User: The target is a molybdopterin-binding oxidoreductase from Rhodocyclales, possibly just one domain of it.

Target sequence: MRHHILGTVAIPEDVWWSDEFAWNPVAQATTRSLTGARLVQLGVKLKGRPITLASSERGGWVTRGTVLSLRALADVPGATYTLTLADGRTFTVAFDADRDFIAAPVRPAADMTDASKYRVTLPLIEV

Starting minibinder: SDAAAERFFAALAARIQYYERRVREREAAPDDPDSYLDIVASLRDRYDENRRMYEVLRRQYDALRAASGGGPSQ

Predicted structure:
Amino acid sequence: MRHHILGTVAIPEDVWWSDEFAWNPVAQATTRSLTGARLVQLGVKLKGRPITLASSERGGWVTRGTVLSLRALADVPGATYTLTLADGRTFTVAFDADRDFIAAPVRPAADMTDASKYRVTLPLIEV
Amino acid sequence: SDAAAERFFAALAARIQYYERRVREREAAPDDPDSYLDIVASLRDRYDENRRMYEVLRRQYDALRAASGGGPSQ
């Protein structure tokens, strides 16, 4: 698919799951010894698996209209959503209140429109 | 367990093939010239990352099994 789908909101496929390999059952012990990323391994198991979808240096930019739609999803208290990744994997997720929803314009301007592009970090957690 | 690990590796291999296909599809189709990102390079980066992680995690898994004496015959 060309997009991930979070609830009713389409997200470009190049908004990446940035922390996918920080938590997995195969390399749990060896990943910790290689990375030293203590917080990811312990915190994730207690709260469920983090799914951080983030823009990269090369892209993953979303429209301002999409940012507003995502913000609206994040603002619904206690809500969960179906996330379907562009590769076809499906998860039930919530926005993780302990991590920041970040959206910043790629080119800040006084005349931003709903088509203006933003970099995002979407702090999801599998439920 | 060995079955859970092999399911994980099969899924990761399928993602590697997915990104390879997406690169070819994007190379064959025009991108939006007004907002063109280097999407092909980004998809190749995902292919490379997933392939690298497959190789690293496969070696680590095999080493852990060998160190624990865990044969799949059990």

Every structure and binding outcome here is computed rather than measured.

In the first helix, Y18 lies against target A86 and D87 and hydrogen-bonds to the M1 and A86 backbones, while Y19 rests on target W16. How would Y18Q/Y19M fare against the starting design, our template?

Expert: Likely worse. No reliable binding arrangement emerges. Flexible side chains may fill these sites less well than aromatic rings.

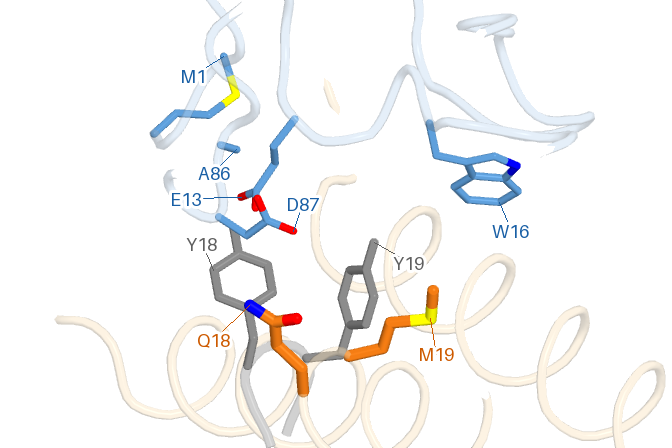
Y18Q/Y19M near target M1, W16, A86 and D87, with old side chains gray, new ones orange and target residues blue. Only one of the repeated predictions is pictured each time, with dashes for its possible hydrogen bonds; a bond that most other predictions lack is treated as absent in the text.

User: Loop residue L37 touches target W61, and second-helix L43 touches target W16. Does Y18H/Y19K/L37I/L43V weaken binding?

Expert: Yes, it is predicted to be much weaker, with no dependable placement. Two neighbors of target W16 change together, which may strip its hydrophobic cover.

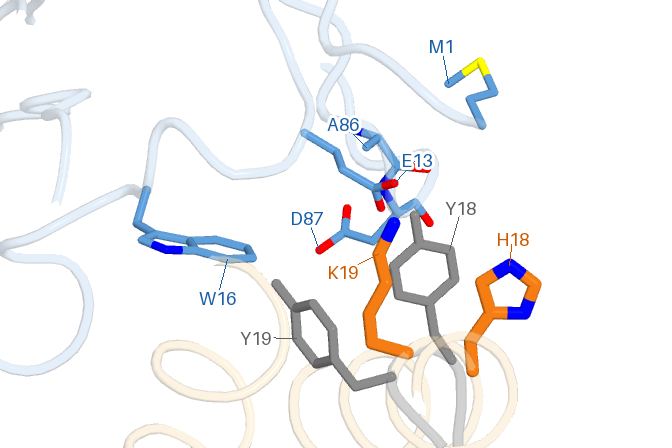
Y18H/Y19K, overlaid on the template's pose, near target M1, W16, A86 and D87.

User: Late in the second helix, L64 meets target T30. Tighter or looser after Y18I/L64M?

Expert: Much looser, by prediction, and the pose is uncertain. Isoleucine lacks tyrosine's reach and hydroxyl, though L64M could contribute too.

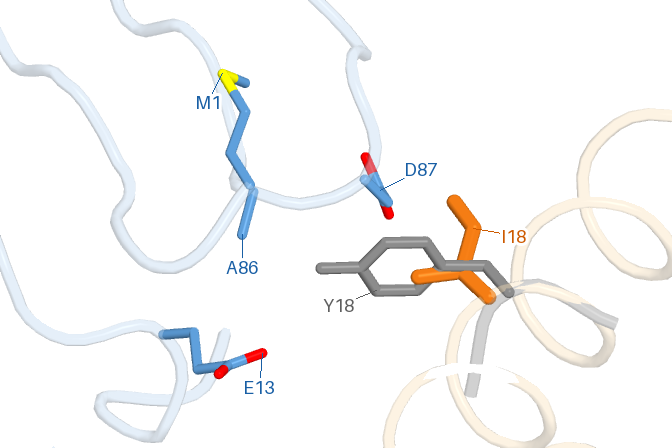
Y18I, overlaid on the template's pose, near target M1, A86 and D87.

User: First-helix R22 pairs with target E13 near target R2, while R26 has no stable partner. Loop residue D38 grazes target R58, and second-helix D45 forms a salt bridge with it. Claim: R22K/R26K/D38F/D45N and the template bind about equally. True or false?

Expert: False; computed binding is far worse, without a trustworthy pose. Removing two negative charges beside target R58 is one possible cause.

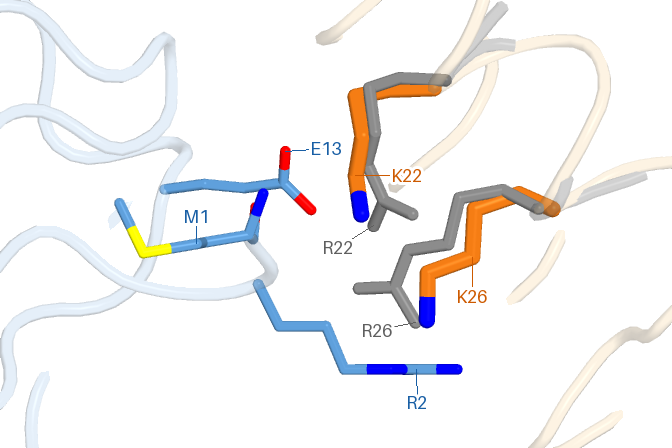
R22K/R26K, overlaid on the template's pose, near target M1, R2 and E13.

User: Again, Y19 rests on target W16 and R26 is unpartnered. How does binding shift, if at all, with Y19V/R26D?

Expert: It shifts sharply downward in the prediction, leaving the placement unresolved. Valine may be too short to cover the tryptophan, and aspartate may repel the acidic target surface nearby.

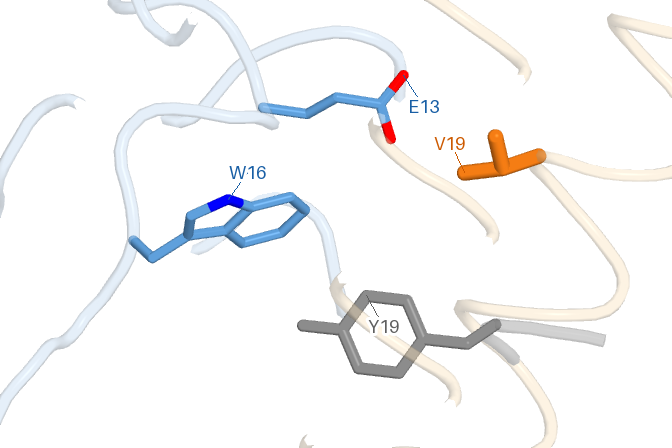
Y19V, overlaid on the template's pose, near target E13 and W16.

User: First-helix R15 forms a salt bridge with target E20 and lies against target D87 and R89. Second-helix S42 touches target W16. Would ordering R15D/S42E give me a better binder?

Expert: No, a much worse one is expected, with no clear docking position. Aspartate probably turns attraction to target E20 and D87 into repulsion, though the glutamate may also hurt.

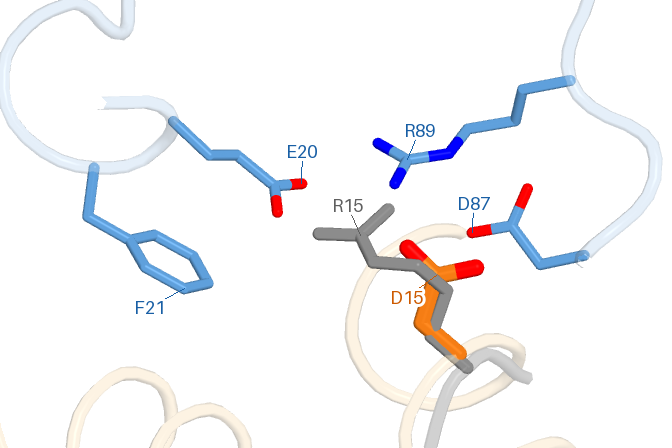
R15D, overlaid on the template's pose, near target E20, F21, D87 and R89.

User: How would R22L/D38W fare, given that R22 pairs with target E13 and D38 only brushes target R58?

Expert: Likely far worse than the template, and the complex is poorly defined. Leucine cannot keep the salt bridge, and tryptophan may crowd the loop.

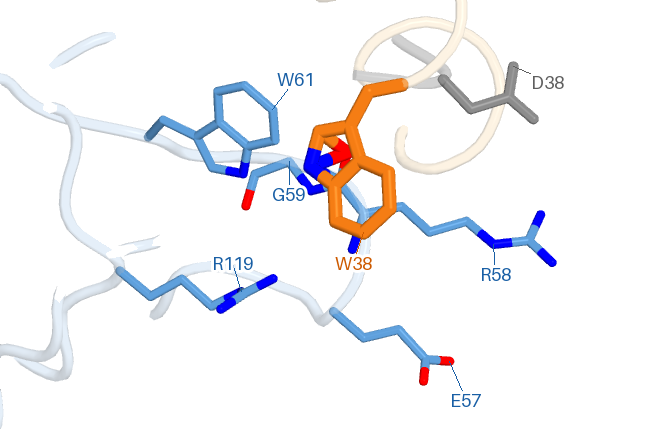
D38W near target E57, R58, G59 and W61.

User: First-helix A4 has no lasting contact. L37 touches target W61, while second-helix R46 and M53 touch target W16 and F21, respectively. Does A4E/L37R/R46I/M53Q weaken binding?

Expert: Yes, modelled binding is weaker. With three contacting residues replaced and no credible pose, the cause stays open.

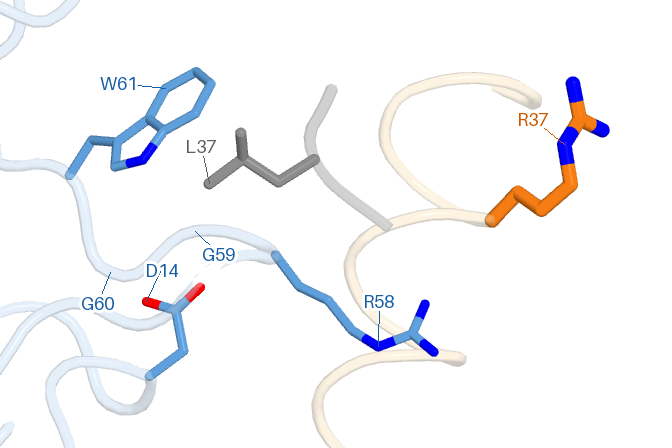
L37R, overlaid on the template's pose, near target D14, R58 and W61.

User: First-helix F9 leans on target V26. On the second helix, N50 meets target F21, and Q60 and L64 meet target T30. Tighter or looser after F9P/N50F/Q60N/L64K?

Expert: Far looser, as computed, with no settled arrangement. Proline tends to break helices, making it a suspect among the four replacements.

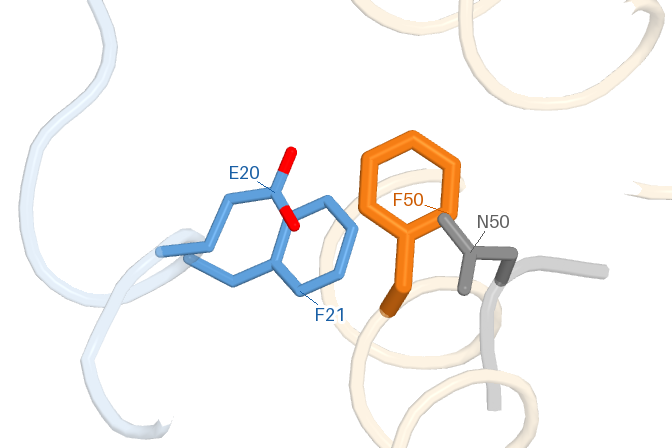
N50F, overlaid on the template's pose, near target E20 and F21.

User: Early in the second helix, A41 touches target R58 and S42 touches target W16. Claim: A41Y/S42F and the template bind about equally. True or false?

Expert: True, about equally in the prediction, so the template stays. The binder moves: F42 spreads over target E13, D14 and W16, I39 reaches target M1, and Y41 finds no regular partner. Y19 leaves target W16 and D45 loses its salt bridge, so gains and losses may cancel.

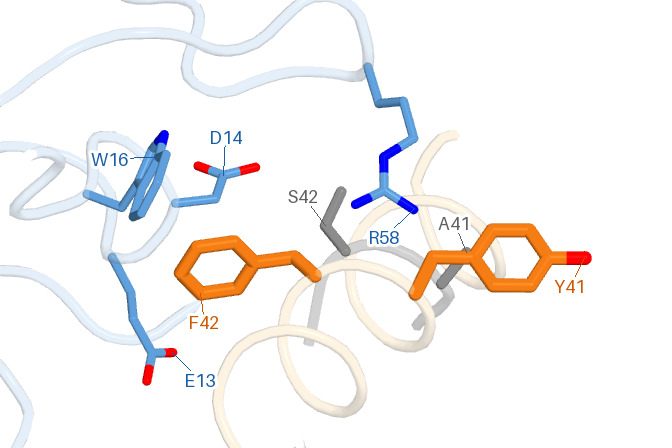
A41Y/S42F near target E13, D14, W16 and R58.

User: In the first helix, L12 sits against target F21, and Y19 against target W16. How does binding shift with L12H/Y19F?

Expert: Predicted binding shifts strongly upward, and this becomes the template. H12 and F19 keep those partners, but the binder repositions. A5 reaches target P25, and F8 trades target V26 for F21 and P25, while N50 eases off target F21 and R15 off target R89. Flat rings may suit these two target aromatics, though neither replacement can be credited alone.

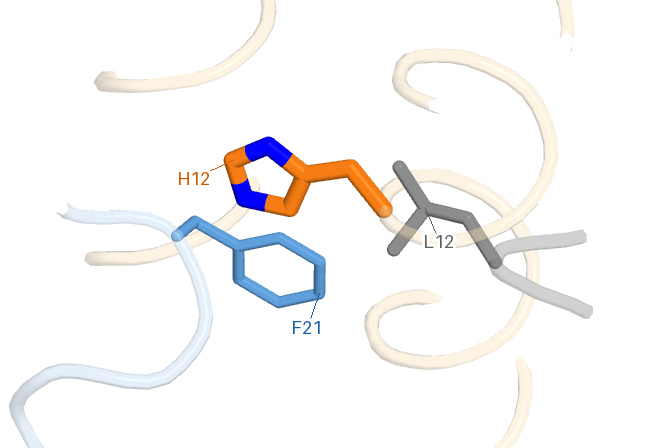
L12H beside target F21.

User: R15 now lies against target W16 and F21 and bridges to target E20 and D87, while L43 touches target E13. Would ordering R15V/L43K give me a better binder?

Expert: No, a far worse one is predicted, and its position is unclear. Like the earlier aspartate, valine lacks the length and positive charge that this acidic patch seems to favor.

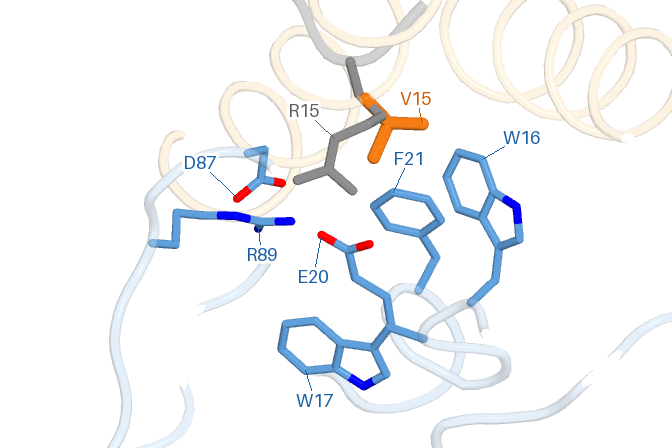
R15V near target W16, E20, F21 and D87.

User: F8 contacts target F21, N24 and P25, and H12 contacts target F21. R46 rests on target W16 and hydrogen-bonds to the D14 backbone, while N50 skims target W16 and F21. How would F8Y/H12M/R46I/N50L fare?

Expert: Likely far worse than the template, with no convincing pose. Isoleucine cannot supply arginine's hydrogen bond, but the replacements around target F21 could matter as much.

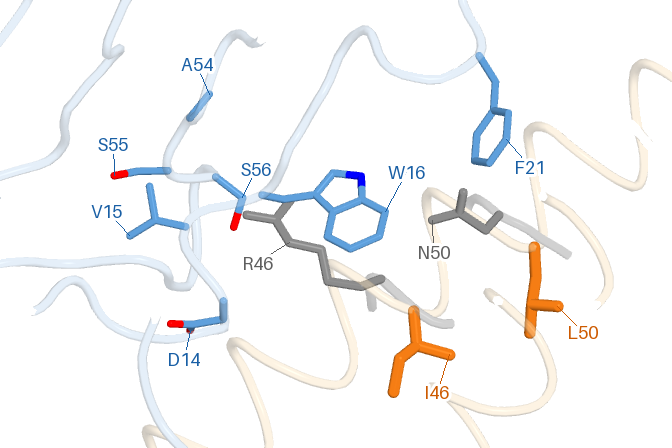
R46I/N50L, overlaid on the template's pose, near target D14, W16 and F21.

User: F8 has those same contacts, and S42 hydrogen-bonds to target D14. Does F8R/S42Y weaken binding?

Expert: Yes, greatly, according to the prediction. The binder moves, R8 holds nothing consistently, and A5 leaves target P25. Y42 touches target E13, D14 and W16 and bonds to the E13 backbone. Since a ring at 42 was tolerated earlier, albeit on another template, losing F8 seems the likelier cause.

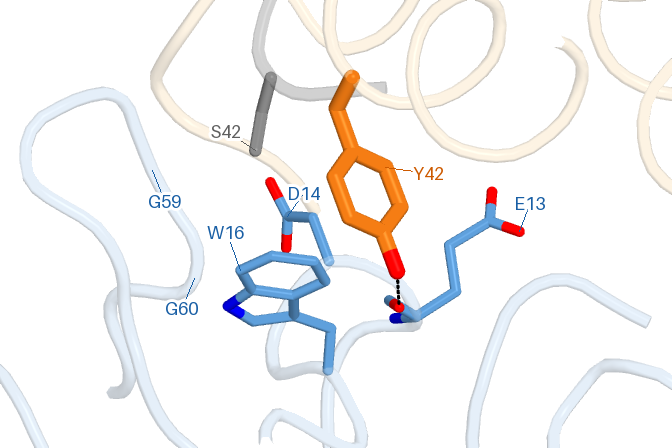
S42Y near target E13, D14 and W16.

User: A4, M53 and loop residues S35 and L37 have no persistent target contacts in this template. Tighter or looser after A4V/S35G/L37E/M53K?

Expert: Tighter, by prediction, making this the new template. Only E37 of the four engages the target, lying against G59 and W61 and hydrogen-bonding to the G60 backbone, despite the like charge of target D14 nearby. Binder Y18 also gains target W16. E37 plausibly anchors the loop, perhaps helped by glycine's flexibility, but its effect is not isolated.

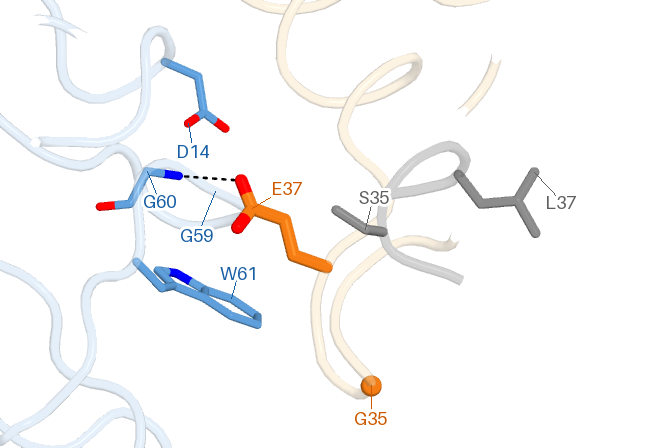
S35G/L37E near target D14, G59, G60 and W61, with the earlier binder overlaid on the new pose.

User: In the loop, D34 pairs with target K117, and Y36 touches target W61 and R107. R46 rests on target W16 and bonds to the D14 and A54 backbones, while Q60 touches target V26. Claim: D34E/Y36F/R46Q/Q60E and the template bind about equally. True or false?

Expert: False; the variant is expected to bind worse. Q46 keeps target W16 but loses both backbone bonds, E34 and E60 disengage, and F36 touches target W61 and K117. E49 reaches target W16 as Y18 and F19 leave it. The lost polar anchors may explain the decline.

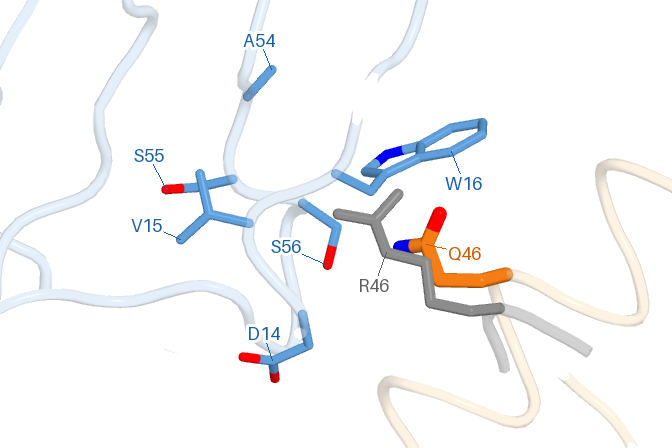
R46Q near target D14, W16 and A54.

User: Loop residue D31 has no regular partner, and R46 holds those two backbone bonds beside target W16. How does binding shift with D31E/R46K?

Expert: Steeply downward, as modelled. E31 stays unengaged, and K46 touches target W16 but makes neither bond. L43 gains that tryptophan while Y18 loses it. Positive charge alone appears insufficient at 46.

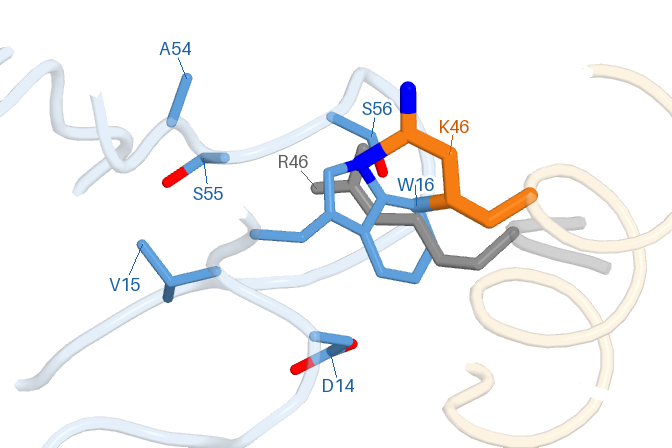
R46K near target D14, W16 and A54.

User: Second-helix R44 has no stable target contact, unlike R46 with its backbone bonds. Would ordering R44K/R46K give me a better binder?

Expert: No, a far worse one is predicted. K44 remains unengaged, and K46 again keeps target W16 without the bonds. Two large drops sharing R46K suggest that arginine's branched tip, able to donate several hydrogen bonds, is what matters.

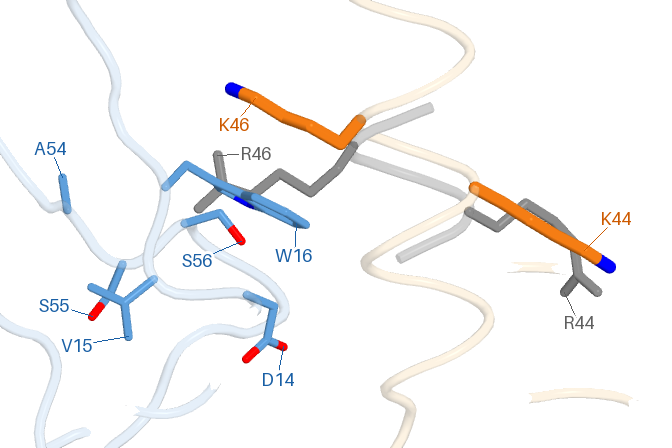
R44K/R46K near target D14, W16 and A54.

User: Which design comes out best, and what does this target want?

Expert: The best carries L12H/Y19F plus A4V/S35G/L37E/M53K. It has a confidently modelled interface and is predicted to bind far better than the start.

Final sequence: SDAVAERFFAAHAARIQYFERRVREREAAPDDPDGYEDIVASLRDRYDENRRKYEVLRRQYDALRAASGGGPSQ

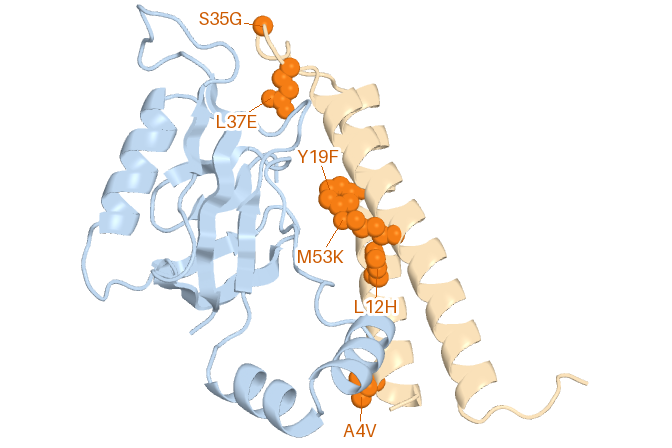
The whole final complex, with the target pale blue, the binder pale orange and side chains that differ from the start as orange spheres.

The predictions favor rings along the binder's first helix: F8 and H12 at target F21, and Y18 and F19 at target W16. They favor arginine at 15, facing target E20, and especially at 46, where it covers target W16 and bonds to the target backbone.

Around that core, the favored design keeps R22 and R26 paired with target E13, D34 with target K117, and D45 with target R58. Y36 and E37 hold the loop against target W61, while L57 and L64 give hydrophobic cover to target V26.

Most replacements came in groups, so individual preferences remain inferences. Still, the predictions argue against shrinking the rings at 18 and 19, putting charge at 8 or proline at 9, or giving up arginine at 15 or 46, even for lysine at the latter.